The target was a TetR family transcriptional regulator from Eubacteriales, possibly a single domain of it.

Target sequence: MPEQLFYELDIDKRNRIIDAGLREFAEQSYNEASTNRIVKAAGIGKGSLFKYFKNKEDFYFYVLDSLIADLVEDVKDDISSLKGDIFDIIIGYAEIEFNWHMNNPDKYKLMKRAFIEDNSVMFQKTMDRYREAGNLMYYNLLKDADTVRLKPANDKLINVLKWIIEGYNNDFNKKIDAFADIDDMKKMYIKELKEYMEIIKKGIYK

Starting nanobody, numbered sequentially along the chain: DVQLVESGGGLVQPGGSLRLSCAASESFLYFYEIAWYRQGPGEQRELVAVIRFFDDTAYADSVKGRFTISRDNAKNMVYLLMSNLRPEDTAVYYCNRENKRPWGQGTQVTVSS

In silico complex, binder last:
């Protein structure tokens, strides 16, 4: 948790601190990220960051929390207008999120660094922290899904869908540099996702 | 853009209790950092309580043990339960999403004999 003093800062100063953190953590591994570069970019005194945050880890997770809140705020109306069964909604959400990433390349860079699987201790802490937020996001996406053609959804189905989407995104990220055209990349991303969803549909349609 | 509306203020005796409400205009409240602030006459606005991801909470030292912040995501509501109220708790209370302007109208709490 940030210290009380941080919440009492002028909003523009708070935003400069958060933005400086986002850029540093997007460009560097967690271990290589420098609080000295962050305070310089934010225009604050060298010791001031630690008046606001207990340590670098607390600041890192505050920056990630802010990033996720920005994503949710930017896409919530589009998400709320998604319709159809769980597969229609998942595919629609994937397209919305893809567009957000392309329109927010600096934020997307941090999202990849924070949430692409590796063996670091910080990666494991990150996944543990956001596991419940991820579950809540999928629940909110799917709670109003059309179930006329489906067996009842349960926690096992949601977890299977999460695991497949996470693995798919990880594999697709390895191919990004092969695309010269963002529109072609998006078309391939959605096409392959639909193919994987079709396999799952055969297992759960009545 | 999330809109937040404060309510539940009033006149109360010292030692009494009130529950303030902060109504959000939309879903996904769980993902936002929501804070209660207060401003007494002629004073700077000061933090009272914050609720974050996973209902992580923080309190100003002046209210610890007396005030409780909570949230009901199904109702899009954040609450501030104020107990054992004192005259120095008299202020206009505001709820606000972190990094957002403008402030709402607030809700007046008056603690008086």
């Amino acid at each position: 948790m940030p210290e009380q003093l941080f919440y009492e800062l002028d909003i523009d100063k708070r935003n400069r601190i958060i933005d400086a953190g986002l850029r540093e953590f997007a460009e560097q591994s967690y271990n290589e990220a420098s609080t000295n570069r962050i305070v310089k970019a934010a225009g604050i005194g060298k010791g001031s960051l630690f008046k606001y945050f207990k340590n670098k880890e607390d600041f890192y997770f505050y920056v990630l929390d802010s990033l996720i809140a920005d994503l949710v705020e930017d896409v919530k109306d589009d998400i709320s207008s998604l319709k159809g069964d769980i597969f229609d909604i998942i595919i629609g959400y994937a397209e919305i999120e893809f567009n957000w990433h392309m329109n927010n390349p600096d934020k997307y860079k941090l999202m990849k660094r924070a949430f692409i699987e590796d063996n670091s201790v910080m990666f494991q802490k990150t996944m543990d922290r956001y596991r419940e937020a991820g579950n809540l996001m999928y629940y909110n996406l799917l709670k109003d899904a059309d179930t006329v053609r489906l067996k009842p959804a349960n926690d096992k189905l949601i977890n299977v869908l999460k695991w497949i989407i996470e693995g798919y995104n990880n594999d697709f990220n390895k191919k990004i540099d092969a695309f010269a055209d963002i529109d072609d990349m998006k078309k391939m991303y959605i096409k392959e996702l639909k193919e994987y969803m079709e396999i799952i549909k055969k297992g759960i349609y009545k | 853009d999330v809109q937040l509306v404060e309510s539940g203020g009033g006149l109360v005796q010292p030692g009494g209790s009130l529950r303030l409400s902060c109504a959000a205009s939309e879903s996904f409240l769980y993902f936002y950092e929501i804070a209660w602030y207060r401003q007494g006459p002629g004073e700077q606005r000061e933090l009272v309580a914050v609720i974050r991801f996973f209902d992580d909470t923080a309190y100003a030292d002046s209210v610890k043990g007396r005030f409780t912040i909570s949230r009901d995501n199904a109702k899009n509501m954040v609450y501030l339960l104020m107990s054992n109220l004192r005259p120095e708790d008299t202020a206009v209370y505001y709820c606000n999403r972190e990094n957002k302007r403008p402030w709402g109208q607030g809700t007046q709490v008056t603690v008086s004999s």

All structures and binding outcomes below were predicted by computation, and none was measured.

Step 1, E33D/R97I, was predicted to be severely damaging. In the starting nanobody, E33 of CDR1 hydrogen-bonded to and packed against target Y7 and Y62, while R97 of CDR3 formed a salt bridge with target E73. The variant could not be placed reliably on the target, so its contacts were unknown. Aspartate keeps the charge but may have been too short to reach the tyrosines, and isoleucine cannot form a salt bridge. The starting design remained the incumbent.

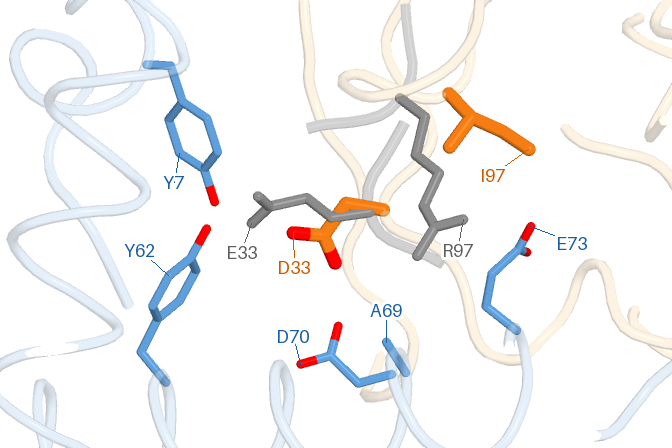
E33D/R97I near target Y7, Y62 and E73, with old side chains in gray, new ones in orange and target residues in blue. Only one of the repeated predictions is pictured each time, with dashes for its possible hydrogen bonds; a bond that most other predictions lack is treated as absent in the text.

In step 2, F53Y/A58G in CDR2 was tolerated by the calculation. Tyrosine kept the phenylalanine's packing against target D65, I68 and A133 and also reached Y130, while glycine gave up most of the alanine's contact with target M1. A small gain may have offset a small loss, or neither mattered much. Neither substitution was kept.

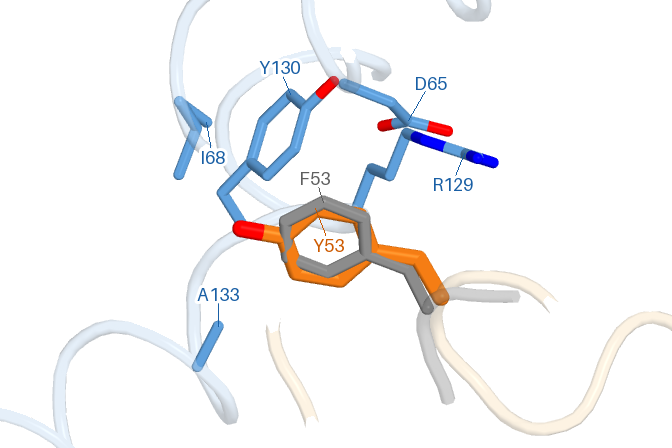
F53Y beside target D65, I68, Y130 and A133.

With E33I/E98R in step 3, predicted affinity was far lower. Again no dependable complex emerged. Isoleucine could not supply the hydrogen bonds that E33 had made to target Y7 and Y62, and CDR3 position 98, which had grazed target R14, now carried the same charge as that arginine. Either could have hurt, although a second collapse involving E33 pointed toward that glutamate. The pair was discarded.

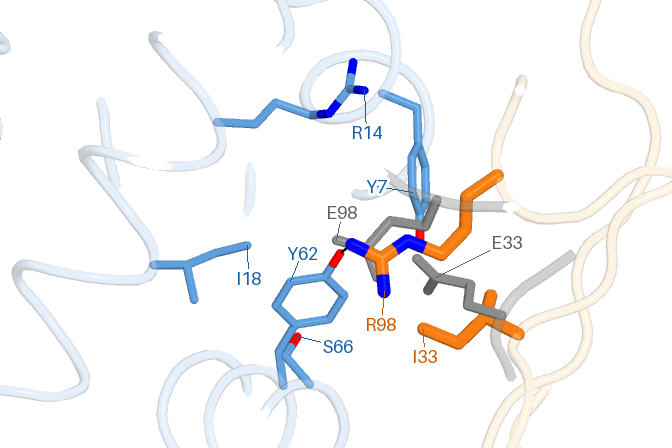
E33I/E98R with target Y7, R14 and Y62.

Step 4, F53V/R101Y, left computed binding about level. The smaller valine touched target D65 but no longer I68 or A133. In CDR3, R101 had rested against target I11, whereas the tyrosine packed against and hydrogen-bonded to target E73. Binder D56 also gained a salt bridge to target R129, and binder F28 and Y32 added packing. The ring at 53 seemed dispensable, at least with these compensations, and the incumbent stood.

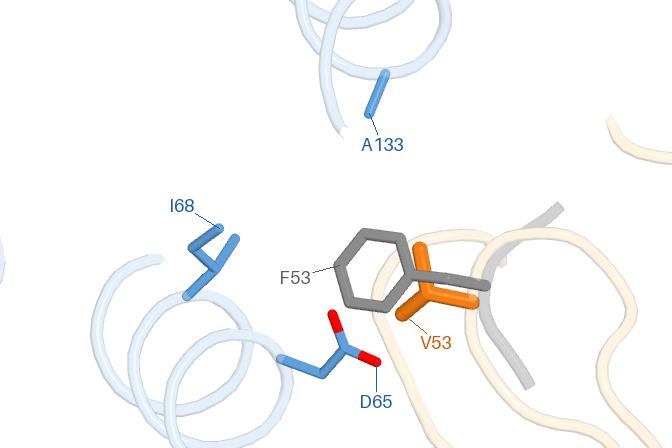
F53V with target D65, I68 and A133.

Step 5 introduced D56E/A58V in CDR2, and computed binding went up. D56 had only brushed target M1 and R129, but the longer glutamate packed against M1. Valine retained the alanine's contact with M1 and extended to target Y7. Binder R52 meanwhile exchanged packing on target Y62 for a hydrogen bond to Y7. Fuller coverage of the target's N-terminal segment was a plausible cause, though the credit could not be divided. This variant became the incumbent.

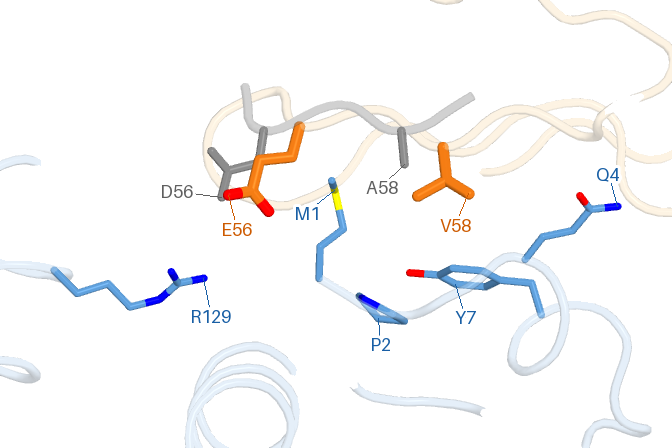
D56E/A58V near target M1, Q4, Y7 and R129.

R97S/E98D, in step 6, was predicted to be tolerated. Serine lost the arginine's salt bridge to target E73 and its hydrogen bond to the backbone of target A69. In the incumbent, E98 had packed on target Y7 and paired with R14, whereas aspartate merely grazed I11. Binder R101 took over the pairing with E73, which may have cushioned these losses. R97 thus appeared replaceable, adding to the suspicion that E33D had driven the result of step 1. The incumbent was unchanged.

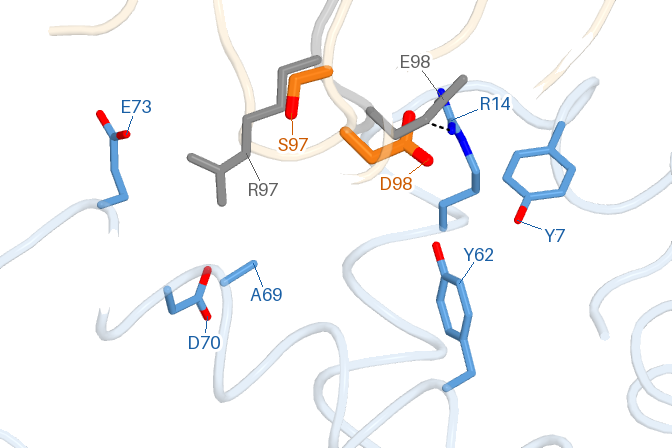
R97S/E98D with target Y7, R14, A69 and E73.

Step 7, Y32N/R52K, was strongly disfavored by the calculation. Y32 of CDR1 had packed against target V72, and asparagine made no lasting contact. Lysine at 52 preserved the salt bridge to target D65 and lay against M1 and Y62, but lost the arginine's packing on P2 and hydrogen bond to Y7. Removing an aromatic ring from beside a hydrophobic residue was a likely cost, though neither change was tested alone. Both were dropped.

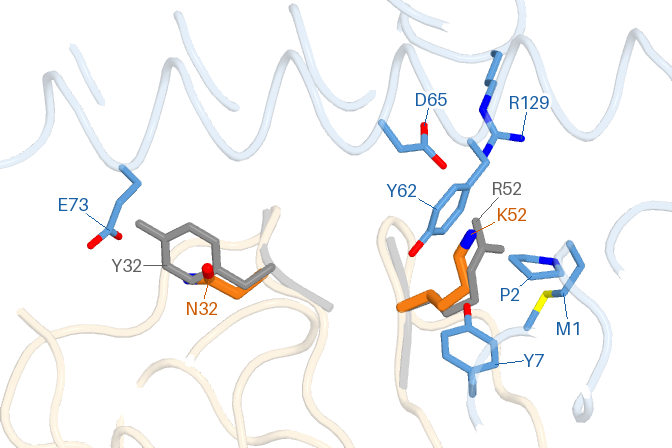
Y32N/R52K with target M1, Y7, Y62, D65 and E73.

Step 8, F53L/F54V in CDR2, was predicted to be advantageous. Leucine still packed on target D65 but traded I68 for Y130. F54 had covered target R129, Y130 and A133, and valine retained only R129. Binder R52 returned to target Y62 and lost its hydrogen bond to Y7. The contacts did not readily explain the gain; perhaps smaller aliphatic side chains let the loop settle more comfortably than adjacent rings had. Both substitutions were carried forward.

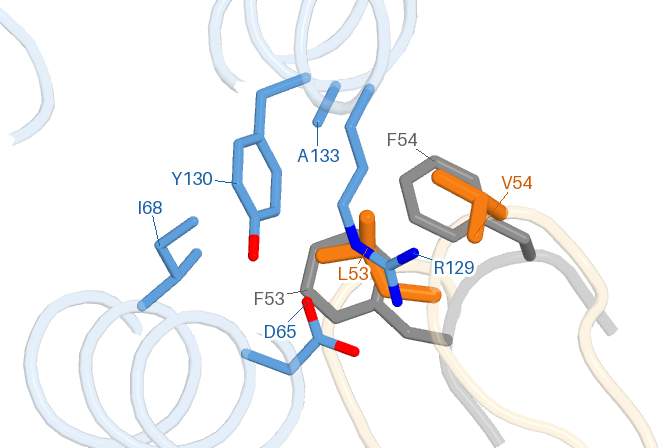
F53L/F54V against target D65, I68, R129, Y130 and A133.

For S27R/E98D in step 9, predicted affinity was essentially unchanged. S27 of CDR1 had lain at the fringe, near target N140 and K143. Arginine hydrogen-bonded to the N140 backbone and formed a salt bridge with target D144. E98 had no stable contact in this incumbent, and aspartate only skimmed target I11 and R14. Polar contacts at an exposed edge compete with water, which might explain the lack of benefit. The pair was not adopted.

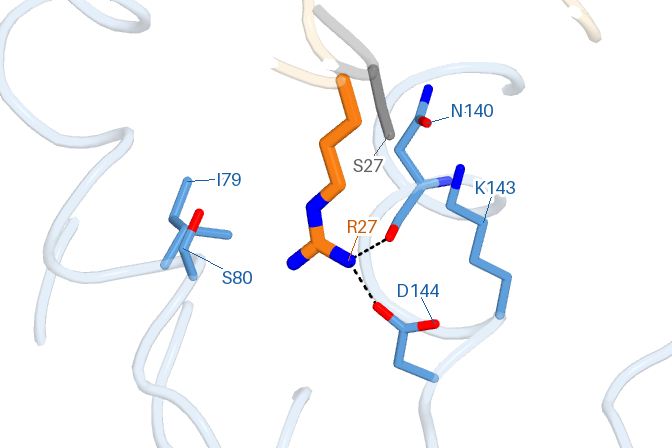
S27R near target N140, K143 and D144.

Step 10, R52N/E98V, was superior by the score. R52 had packed on target M1, P2 and Y62 and formed a salt bridge with D65, but it also sat close to the positively charged target R129. Asparagine kept only the M1 contact, giving up both the attraction and the repulsion. Binder E56 was also no longer near the like-charged target D65. At 98, valine packed against target Y7 where glutamate had been idle. Relief of charge conflicts, new hydrophobic contact or both could have accounted for the gain. This design became the incumbent, and its success without R52 suggested that Y32N had been the larger problem in step 7.

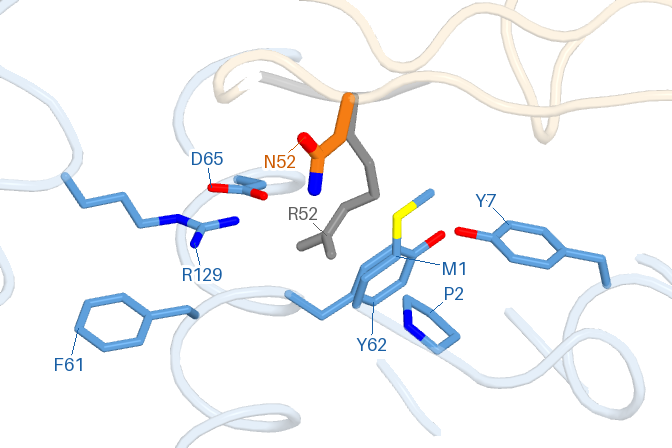
R52N with target M1, P2, Y62, D65 and R129.

Step 11, Y32F/I34V in CDR1, made no appreciable difference to the score. Phenylalanine held the tyrosine's packing on target A69 and V72 and added E73, while neither residue at 34 engaged the target. Set against the asparagine variant, this implied that the ring at 32 mattered more than its hydroxyl. The incumbent was retained.

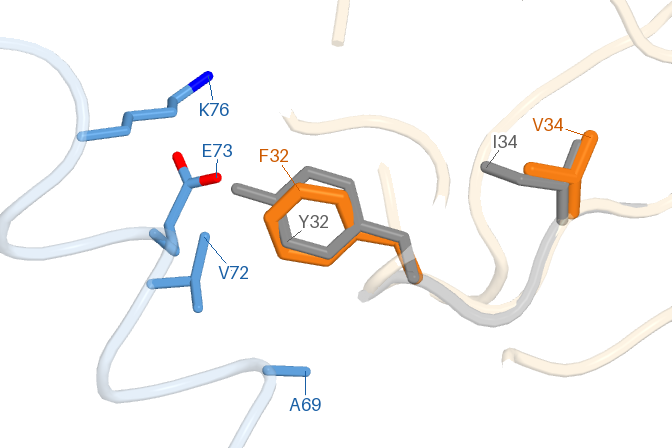
Y32F/I34V near target A69, V72 and E73.

The calculation was indifferent to Y30H/T57S in step 12. Y30 of CDR1 had packed on target A133 and L136 and hydrogen-bonded to N140 and the backbone of L136 and M137. Histidine kept only the L136 packing. CDR2 position 57 scarcely reached target M1 with either side chain. Binder F28 and V58 picked up target I79 and E3, respectively, while binder F31 lost I68. The tyrosine's hydrogen bonds evidently contributed less than their appearance suggested, or the shifts made up for them. Nothing was carried forward.

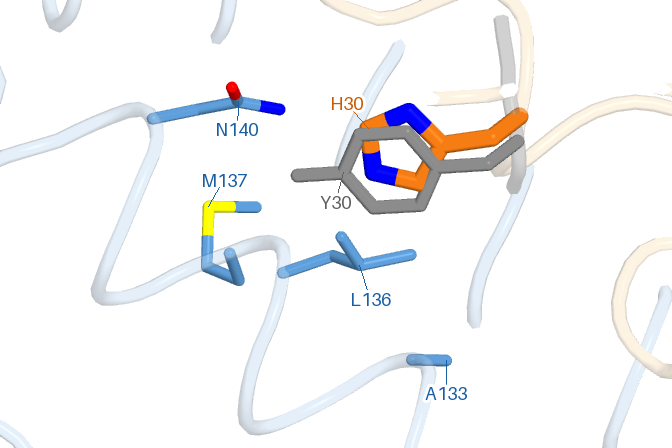
Y30H beside target A133, L136, M137 and N140.

Step 13 combined Y32F/T57S and was predicted to be neutral. Phenylalanine again added target E73 to its packing on A69 and V72, and serine remained marginal at target M1. Binder Y30 lost its hydrogen bonds to the target backbone without evident penalty, and binder E26 stopped packing on target K76. The hydroxyl at 32 again looked optional, and the incumbent stayed.

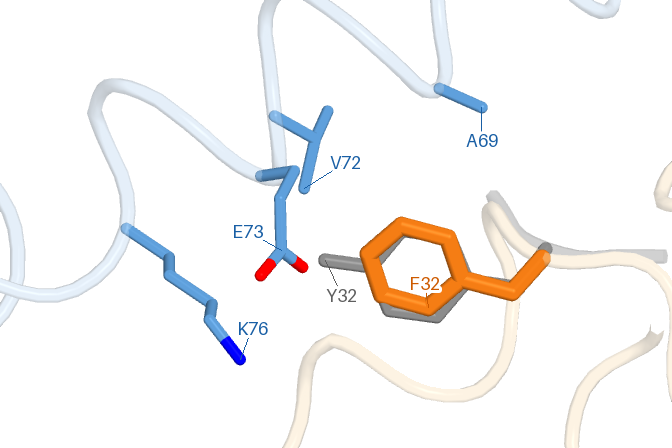
Y32F beside target A69, V72, E73 and K76.

With T57A/N99Y in step 14, computed binding held steady. N99 of CDR3 had hydrogen-bonded to target R14. Tyrosine instead packed on target Y7, I11 and R14 and hydrogen-bonded to the backbone of F6, Y7 and L9. Alanine at 57 stayed peripheral to target M1. Binder R97 came near the like-charged target K76, but the contacts gave no clear reason why so much added interaction brought no benefit. The variant was set aside.

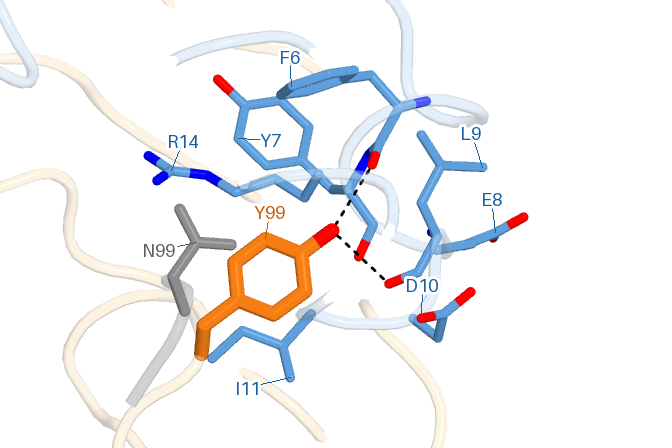
T57A/N99Y is represented by a close-up of N99Y with target F6, Y7, L9, I11 and R14.

Step 15, Y30H/K100G, was tolerated according to the score. This time histidine packed on target A133 and L136 and hydrogen-bonded to the A133 backbone, in place of the tyrosine's hydrogen bonds. Glycine in CDR3 removed the salt bridge from K100 to target E73, and binder Y32 slipped off target V72 while F28 reached I79. Binder R97 was still available to pair with E73, so the lysine may have been redundant. Neither change was kept.

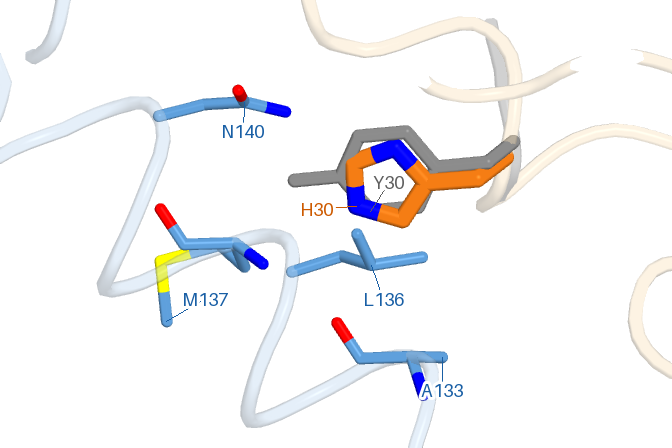
Y30H with target A133, L136, M137 and N140.

In step 16, N99D/R101E gave a predicted affinity similar to the incumbent's. Aspartate turned the hydrogen bond with target R14 into a salt bridge and packed on target I11. Glutamate at 101 lost the arginine's contact with I11 and found no other partner. This part of CDR3 seemed to accept considerable changes in charge without rewarding them, and the incumbent held.

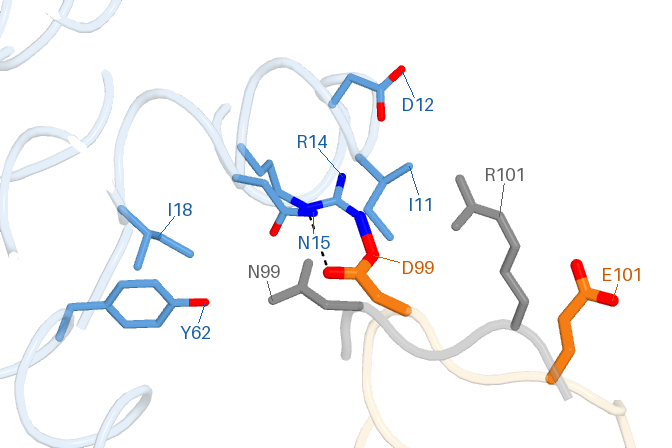
N99D/R101E near target I11, D12 and R14.

Step 17, S27I/F28L in CDR1, was neither favored nor disfavored by the calculation. F28 had packed on target V72 and K76, whereas leucine lay against target N140. Isoleucine at 27, replacing a serine that hardly met the target, took up the K76 contact. Binder E26 lost its packing on K76, and Y30 its hydrogen bonds to the target backbone. The loop appeared to redistribute its contacts at little net cost, and the pair was not adopted.

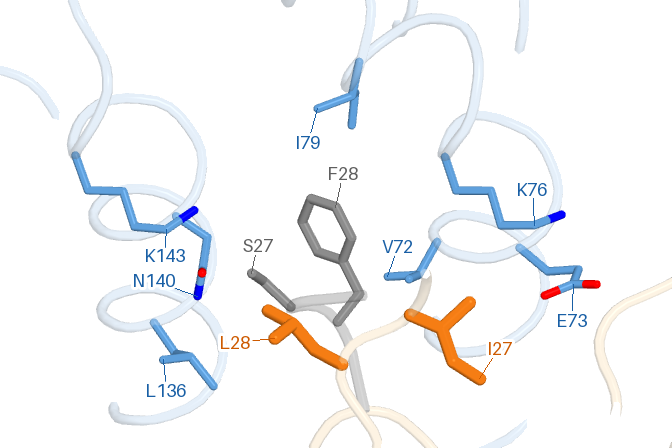
S27I/F28L with target V72, K76 and N140.

The best design overall was the incumbent from step 10, carrying R52N/F53L/F54V/D56E/A58V/E98V. Its predicted binding was far better than that of the starting nanobody, and its interface was modelled with confidence.

Final sequence: DVQLVESGGGLVQPGGSLRLSCAASESFLYFYEIAWYRQGPGEQRELVAVINLVDETVYADSVKGRFTISRDNAKNMVYLLMSNLRPEDTAVYYCNRVNKRPWGQGTQVTVSS

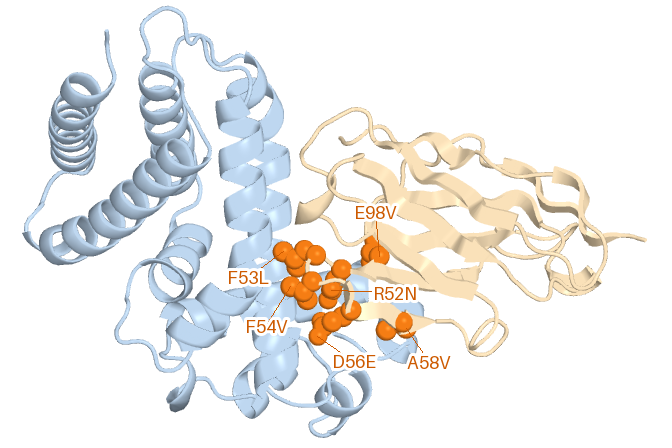
The final complex, with the target in pale blue, the nanobody in pale orange and side chains that differ from the start as orange spheres.

Taken together, the predictions favored a binder that kept its CDR1 anchors: glutamate at 33, hydrogen-bonding to target Y7 and Y62, and an aromatic ring at 32, tyrosine or phenylalanine, against target A69 and V72. Binder F31 lay against target I68, V72, A133 and M137, though it was never varied. Around target M1 and Y7, the favored design placed compact hydrophobic residues, with V58 and V98 joining binder L47 and V50. Facing target D65, R129 and Y130, it used neutral N52, aliphatic L53 and V54, and E56, which ultimately formed a salt bridge with R129. These changes arrived in pairs, so their individual worth remained uncertain.

The calculations argued against shortening residue 33 or making it hydrophobic, and against a small polar residue at 32, although each was tried alongside another substitution. Positive charge at 52 or 98, near target R129 or R14, was also suspect. Binder positions 27, 28, 30, 57 and 99 to 101 were permissive, and extra hydrogen bonds or salt bridges there brought no predicted gain.